The starting design is an 89-residue minibinder that lays two loop segments and its third helix against a DUF3168 domain-containing protein from Viridibacillus. All structures and effects described here are computed, and none rests on a binding measurement.

Target sequence: MAYELPFLDLQIAIIKKLKSDPALMAKAKGVFDAVQKNQAFPYITVGEPFSMPFDTKHSTGEELNLTIHVWSQYNGKREAYELLSMCQSQLMHRGYDVTGFKIESIVRKGTQVFDDVDASTKHGVLNMKYTITNK

Starting binder sequence: GSEKKFFLNFYLPGGKQVELTKEEVKELKKTSVDEFVEKKIEELKKEGPKLYVPFFTEPLNLKKASPEQLRQVAEIMRQFVEREKRRLQ

Here is the predicted structure of the unmutated complex.
Amino acid sequence: MAYELPFLDLQIAIIKKLKSDPALMAKAKGVFDAVQKNQAFPYITVGEPFSMPFDTKHSTGEELNLTIHVWSQYNGKREAYELLSMCQSQLMHRGYDVTGFKIESIVRKGTQVFDDVDASTKHGVLNMKYTITNK
Amino acid sequence: GSEKKFFLNFYLPGGKQVELTKEEVKELKKTSVDEFVEKKIEELKKEGPKLYVPFFTEPLNLKKASPEQLRQVAEIMRQFVEREKRRLQ
């Protein structure tokens, strides 16, 4: 229970942070932690945080990774790149609504846009790493 | 609706998430997380889909994945599955 609160709170905080950008929400049909059937494109999904063995783990906090996904059916990769850029800008800016932990650092780990098997769909990823400490 | 569907935060082609069936949810309640993850990865590998793995910069073909890549996938999946198992309690 207490161990899981930072993961849930971080994911919720990220979704809320993205939704607070009017420009982003004017372009995306929604920001979700899970995709519903027939979700209209373009949309954004926020992955669950996770740690890797090489990440720092301490009693007061840890390093957490997650991926932001964008899904687009624009003919070309421009929309996906634009959405990823907007997500990156918003997430790198301070002002997260969090309680119970402190975000010490935020690092962008990488971005990529793929053509999906369905050539009409583009899938963008933005990998982020958050260093979190407990209060 | 009000019914909660069970997903893992791994993606398949077409923007679909890996969904746990009702049978898999029942199995998860009865088995260890490690056993469940090993079985799920073997199932996905046999079907041969490309898997969009969090943190990876390219989709992964599980049949061609290196042992190191498979260990990374298993570790990430273990964390997500463990959380789902706790939610079912």
């Amino acid at each position: 229970m207490a161990y899981e609160l930072p993961f849930l709170d971080l994911q919720i905080a990220i979704i809320k942070k993205l939704k607070s950008d009017p420009a982003l929400m004017a372009k995306a049909k929604g920001v979700f932690d899970a995709v519903q059937k027939n979700q209209a494109f373009p949309y954004i999904t926020v992955g669950e945080p996770f740690s890797m063995p090489f990440d720092t783990k301490h009693s007061t906090g840890e390093e957490l990774n997650l991926t932001i996904h964008v899904w687009s059916q624009y003919n070309g990769k421009r929309e996906a790149y634009e959405l990823l850029s907007m997500c990156q800008s918003q997430l790198m800016h301070r002002g997260y609504d969090v309680t119970g932990f402190k975000i010490e650092s935020i690092v962008r780990k990488g971005t990529q846009v793929f053509d999906d098997v369905d050539a009409s769909t583009k899938h963008g990823v933005l990998n982020m790493k958050y260093t979190i400490t407990n209060k | 609706g009000s019914e909660k569907k069970f997903f893992l935060n791994f993606y398949l082609p077409g923007g679909k998430q890996v969904e746990l069936t009702k049978e898999e949810v029942k199995e998860l309640k009865k088995t260890s997380v490690d056993e469940f993850v090993e079985k799920k990865i073997e199932e996905l590998k046999k079907e041969g889909p490309k898997l969009y793995v969090p943190f990876f910069t390219e989709p992964l073909n599980l049949k061609k994945a290196s042992p190191e890549q498979l260990r990374q996938v298993a570790e990430i999946m273990r964390q997500f599955v463990e959380r789902e198992k706790r939610r079912l309690q």

The binder's first segment, Asn9 to Gln17, reaches the target's Glu48, Thr45, Trp71 and Val35. The second, Tyr52 to Pro59, lies against the target strands bearing Thr67, Phe114 and Asn127. Helix 3 covers the target loop from Glu48 to Met52. Each variant is compared with the baseline, the best design up to that point.

## Variant 1: T57Y

In this model, T57Y appears to improve binding. The binder's loop residue Thr57 only grazes the target. Tyrosine lies along the target's Gly110, Thr111, Gln112 and Asn127, hydrogen bonding to Asn127 and the backbone of Lys109 and Gly110. A long, flat side chain with a polar tip seems to suit this exposed strand. Tyr57 joins the baseline.

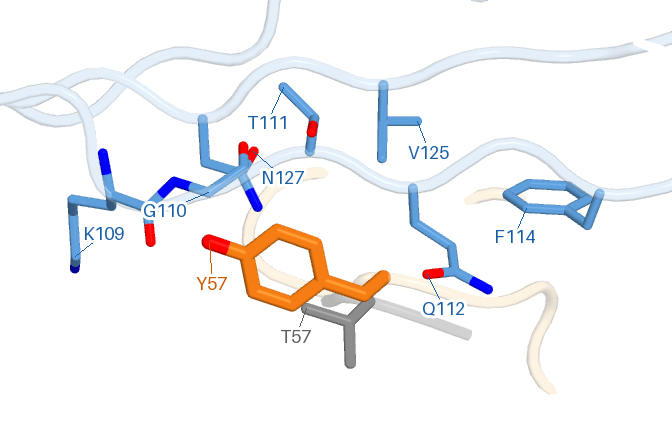
T57Y beside the target's Lys109 to Gln112 and Asn127, with the old side chain gray, the new orange and target residues blue. Dashes in these pictures mark polar contacts in a single prediction; some don't hold up in repeat predictions, and the text doesn't count them.

## Variant 2: N9P

N9P may render the binder far less potent than the baseline. Asn9 rests against the target's Gly47 and Glu48, whereas proline makes no lasting contact. Despite a few gains elsewhere, the binder's Tyr11, Gln17 and Phe55 each lose a hydrogen bond. Proline restricts the backbone and lacks an amide hydrogen, which may distort the loop. Asn9 stays.

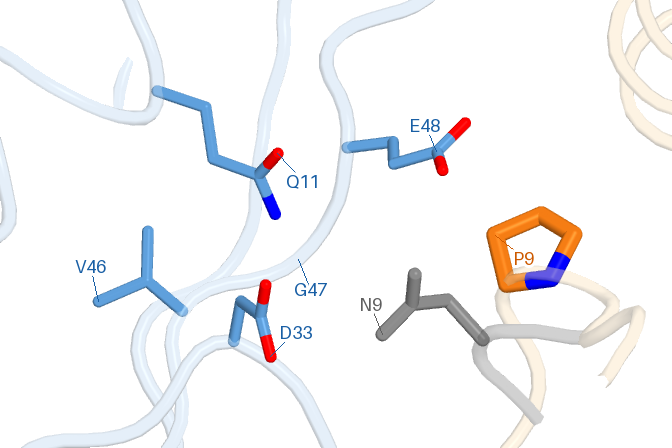
N9P near the target's Asp33, Gly47 and Glu48.

## Variant 3: E84R

The E84R variant's predicted grip is tighter than before. Glu84, on helix 3, holds a negative charge close to the target's Glu48. Arginine replaces that likely repulsion with a salt bridge, alongside the one from the binder's Arg83. The substitution is kept.

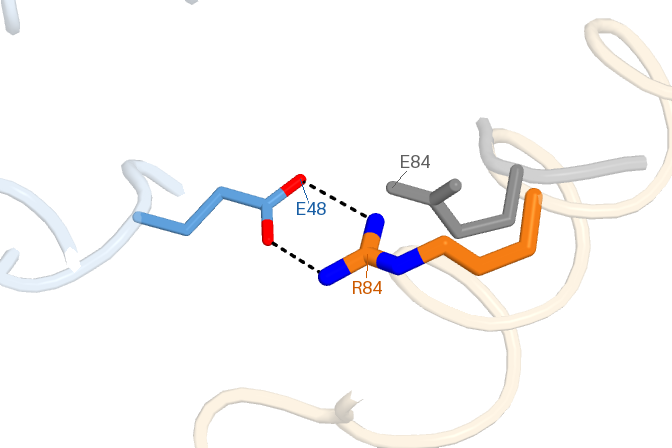
E84R with the target's Glu48.

## Variant 4: N9L and Y52R

Together, N9L and Y52R appear to leave the modelled binder much worse at binding, without a reliable placement. In the baseline, Asn9 touches the target's Glu48, while Tyr52 meets the target's Phe114 and His123 and hydrogen bonds to Asp116. Leucine removes a polar amide and arginine an aromatic ring. Either could be responsible, and neither is retained.

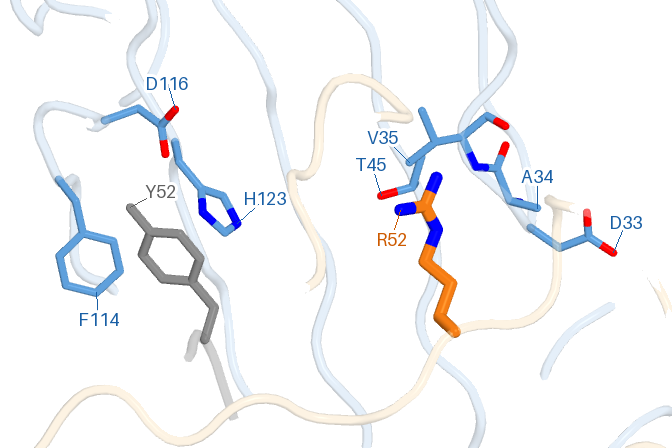
Y52R near the target's Phe114, Asp116 and His123, with the variant laid onto the earlier pose.

## Variant 5: N9P

Repeated with Arg84 present, N9P may again make the binder far less potent. Contact between position 9 and the target's Glu48 disappears, as do hydrogen bonds from the binder's Gln17 and Phe55. The added salt bridge apparently cannot compensate, and the baseline stands.

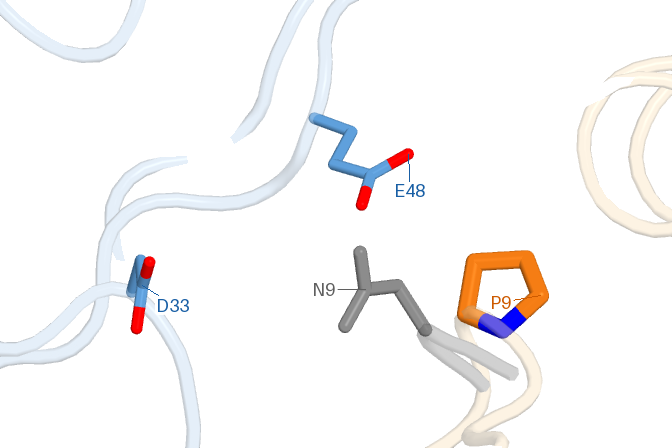
N9P near the target's Asp33 and Glu48.

## Variant 6: Q79A

The Q79A variant's computed grip is much looser. On helix 3, Gln79 leans on the target's Phe50 and hydrogen bonds to the backbone of Ser51. Alanine does neither; the binder shifts, and its Gln17 loses a hydrogen bond. Glutamine's reach and amide probably help position the helix, and it remains.

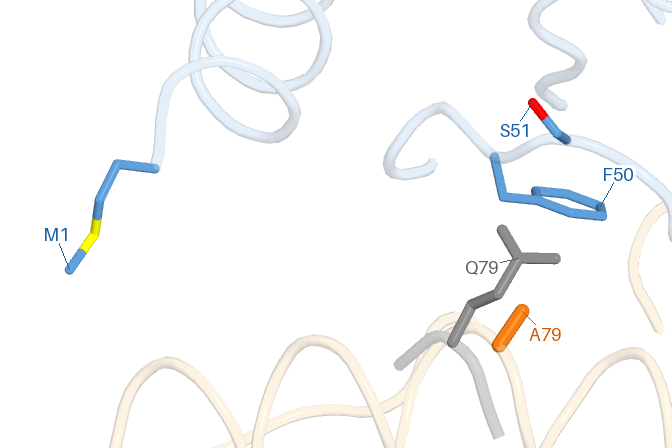
Q79A near the target's Phe50 and Ser51.

## Variant 7: K4R, L12V and G15R

K4R, L12V and G15R together appear to strengthen binding in the model. Loop positions 4 and 12 have no persistent target contact before or after. Gly15 merely brushes the surface, but Arg15 lies against the target's Phe41, Trp71 and Thr121. Arginine pairs well with aromatic rings, a plausible explanation, although no variant isolates it. All three are carried forward.

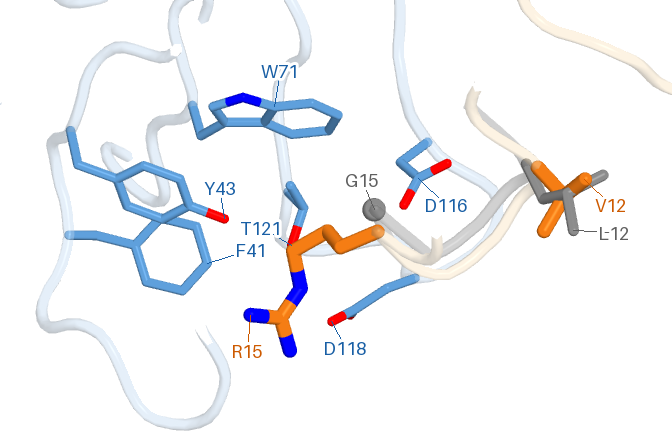
G15R and L12V with the target's Phe41, Trp71 and Thr121.

## Variant 8: P13E

P13E may lower the binder's potency. Proline and glutamate both touch the target's Val117, but the binder's Gln17 loses contact with the target's Ala34, and its Tyr57 loses a hydrogen bond to Asn127. Proline may brace the loop, or glutamate may sit poorly near the target's Asp116; the contacts do not decide. Pro13 stays.

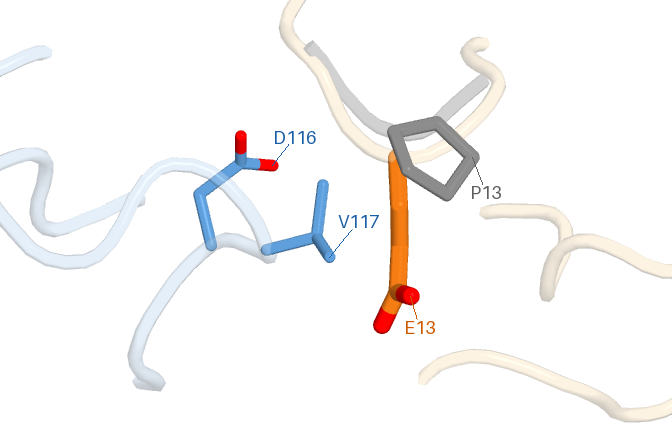
P13E beside the target's Asp116 and Val117.

## Variant 9: Q17R

The Q17R variant's hold is predicted to be far weaker. Gln17 fits against the target's Ala34 and Val35, hydrogen bonding to the latter's backbone. Arginine keeps only the Ala34 contact, and the binder's Asn9 and Tyr11 each lose a contact too. A neutral amide seems the better partner for this target loop, and it is retained.

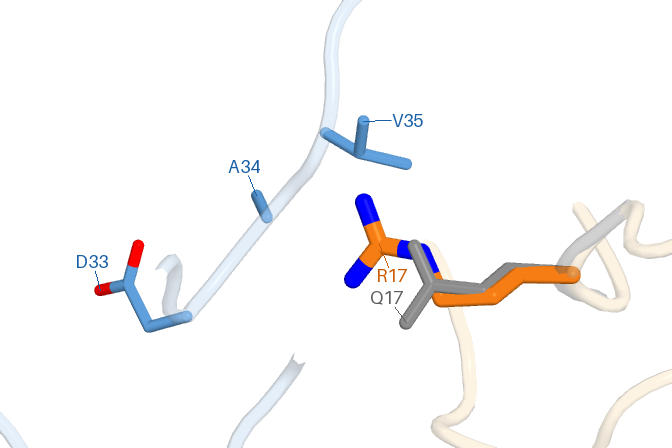
Q17R beside the target's Asp33, Ala34 and Val35.

## Variant 10: G14M, Q17E and P54V

G14M, Q17E and P54V appear to leave modelled binding much poorer, with no dependable pose. In the baseline, Gly14's backbone hydrogen bonds to the target's Asp116, Gln17 engages its Val35, and Pro54 touches its Phe50. Replacing glycine and proline alters the loops' preferred shapes, while glutamate lacks glutamine's hydrogen-bond donor. These effects cannot be separated, and the set is dropped.

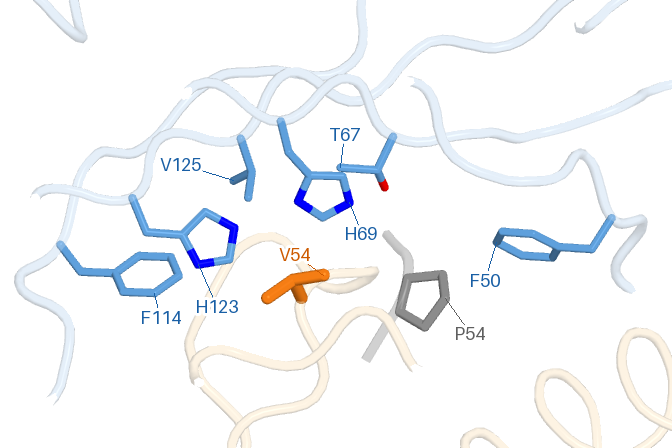
P54V near the target's Phe50, Thr67 and His69, with the variant laid onto the earlier pose.

## Variant 11: F56D, Q72I and Q79L

Combining F56D, Q72I and Q79L may sharply reduce potency. The binder shifts, and none of the new residues keeps a steady contact. Previously, Phe56 skims the target's Val125 and Asn127, Gln72 touches its Met52, and Gln79 engages its Phe50 and Ser51. Leucine, like alanine, cannot supply Gln79's hydrogen bond, though the other substitutions may contribute. The baseline is unchanged.

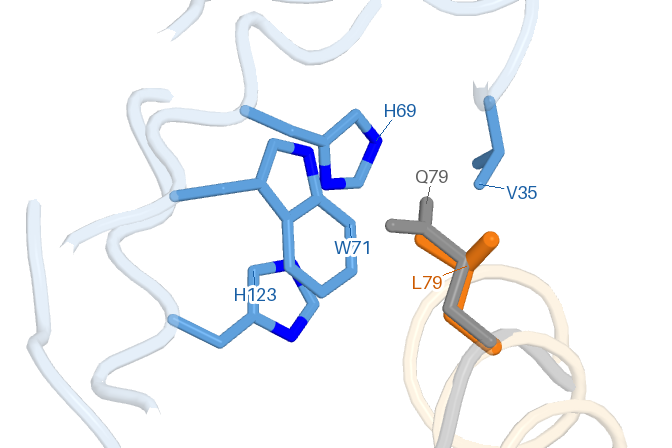
Q79L with the target's Val35, His69, Trp71 and His123, showing the old binder laid onto the new pose.

## Variant 12: P54L, Y57Q and R83Y

With P54L, Y57Q and R83Y, the predicted grip is far looser and the placement uncertain. The substitutions remove the proline against the target's Phe50, the ring along its Gly110 to Gln112, and an arginine that bridges to its Glu48 and hydrogen bonds to Pro49's backbone. No single loss can be blamed, and all three are discarded.

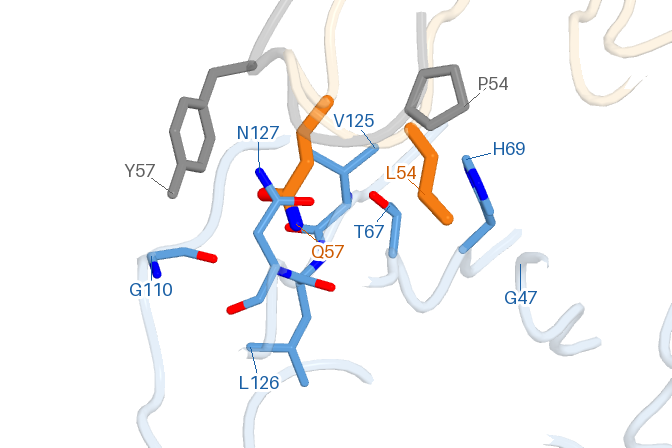
Y57Q and P54L near the target's Thr67, Gly110 and Asn127, with the variant laid onto the earlier pose.

## Variant 13: F55G and F56S

In the model, F55G with F56S appears to bind better. Phe55 touches a broad target patch including Phe50, Asn65 and Lys109. Glycine gives that up but preserves the backbone hydrogen bonds to the target's Thr67 and Asn127. Ser56 adds another to Asn127, which Phe56 only grazes, while the binder's Tyr57 loses its own. Smaller residues may let the main chain settle against the target strands, though neither substitution is tested alone. Both enter the baseline.

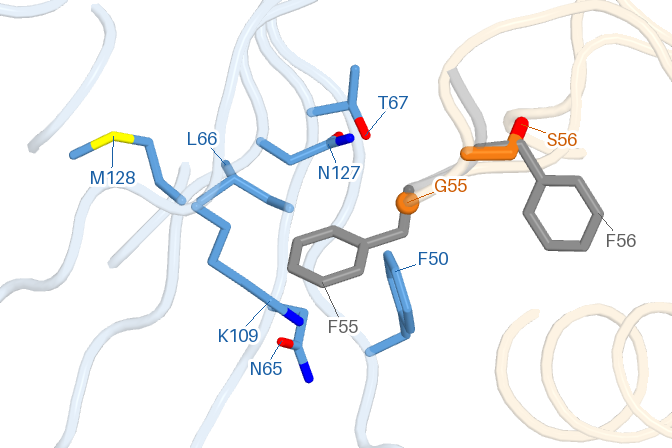
F55G and F56S with the target's Phe50, Asn65, Thr67 and Asn127.

## Variant 14: S56V

S56V may make the binder less potent. Ser56's backbone hydrogen bond to the target's Asn127 is lost, and valine only brushes Val125 and Asn127, as phenylalanine did. The branched side chain may hinder the main chain's approach. Ser56 remains.

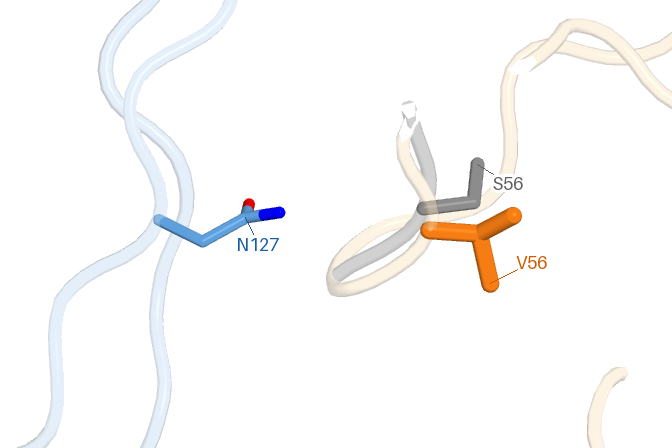
S56V beside the target's Asn127.

## Variant 15: Y11Q

The Y11Q variant's computed grip is looser. Tyr11, in the first loop segment, hydrogen bonds to the target's Thr45 and nestles against His69 and Trp71. Glutamine touches Trp71 and His123 but misses Thr45, and the binder's Gln17 loses its hydrogen bond. This aromatic patch seems to prefer a ring with a hydroxyl, so Tyr11 stays.

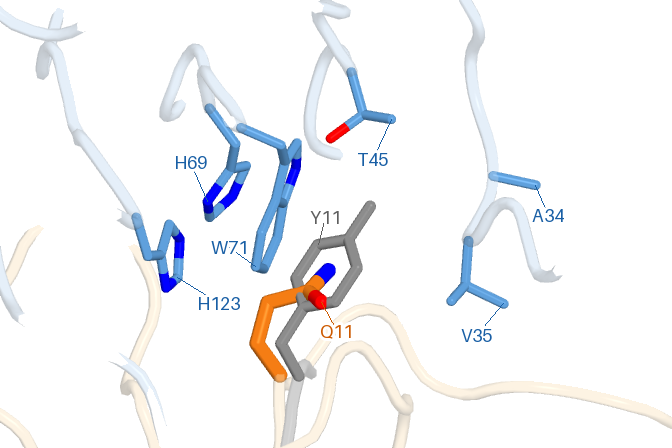
Y11Q among the target's Thr45, His69, Trp71 and His123.

## Variant 16: Y57S

Y57S appears to weaken binding in this model. Serine, like the original threonine, makes only glancing contact, forfeiting tyrosine's fit and its hydrogen bonds to the backbone of the target's Lys109 and Gly110. A hydroxyl without the ring's reach seems insufficient. Tyr57 is kept.

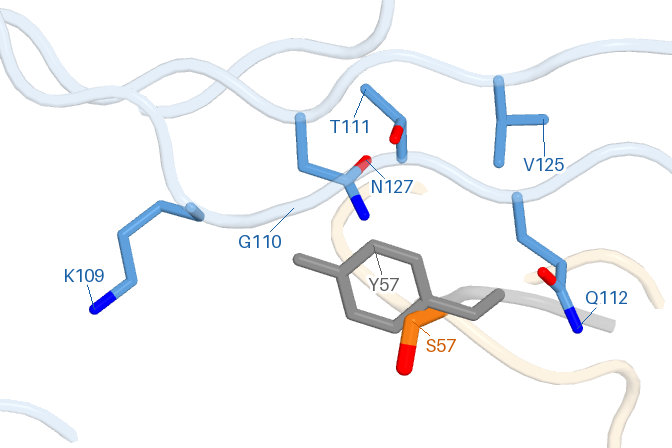
Y57S beside the target's Lys109 to Gln112 and Asn127.

## The resulting design

The best design is variant 13, carrying K4R, L12V, G15R, F55G, F56S, T57Y and E84R. Its interface is confidently modelled, and it is predicted to bind far better than the starting design.

Final binder sequence: GSERKFFLNFYVPGRKQVELTKEEVKELKKTSVDEFVEKKIEELKKEGPKLYVPGSYEPLNLKKASPEQLRQVAEIMRQFVERRKRRLQ

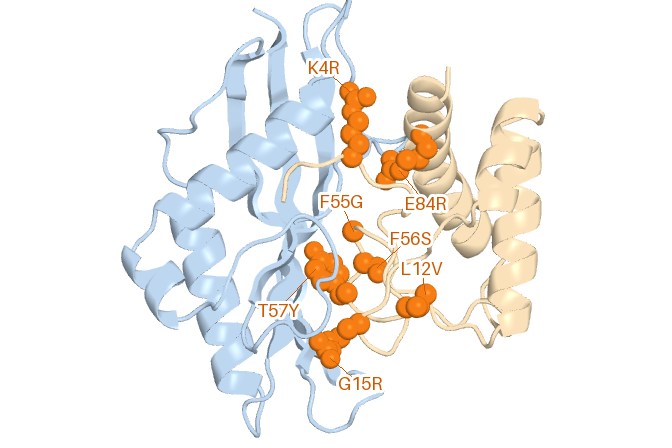
The final complex, with the target pale blue, the binder pale orange and side chains that differ from the start as orange spheres.

Along the target's strands, the predictions favor a binder with Tyr57 reaching the backbone of Lys109 and Gly110, preceded by a small Gly55 and Ser56 pair whose main chain bonds to Thr67 and Asn127. Around the target's Trp71, they favor the binder's aromatic Tyr11 and, less certainly, Arg15. On helix 3, they favor positive charge facing the target's Glu48, from Arg84 beside the existing Arg83. Neutral amides at binder positions 17 and 79 suit the exposed backbone of the target's Val35 and Ser51, and Asn9 and Pro13 are best retained.

The predictions disfavor proline at binder position 9, glutamate at 13 or 84, glutamine at 11, arginine at 17, valine at 56, short side chains at 57 and loss of the amide at 79. The binder's Gly14, Tyr52, Pro54 and Arg83 also touch the target, but they change only in combinations, so their individual importance remains uncertain.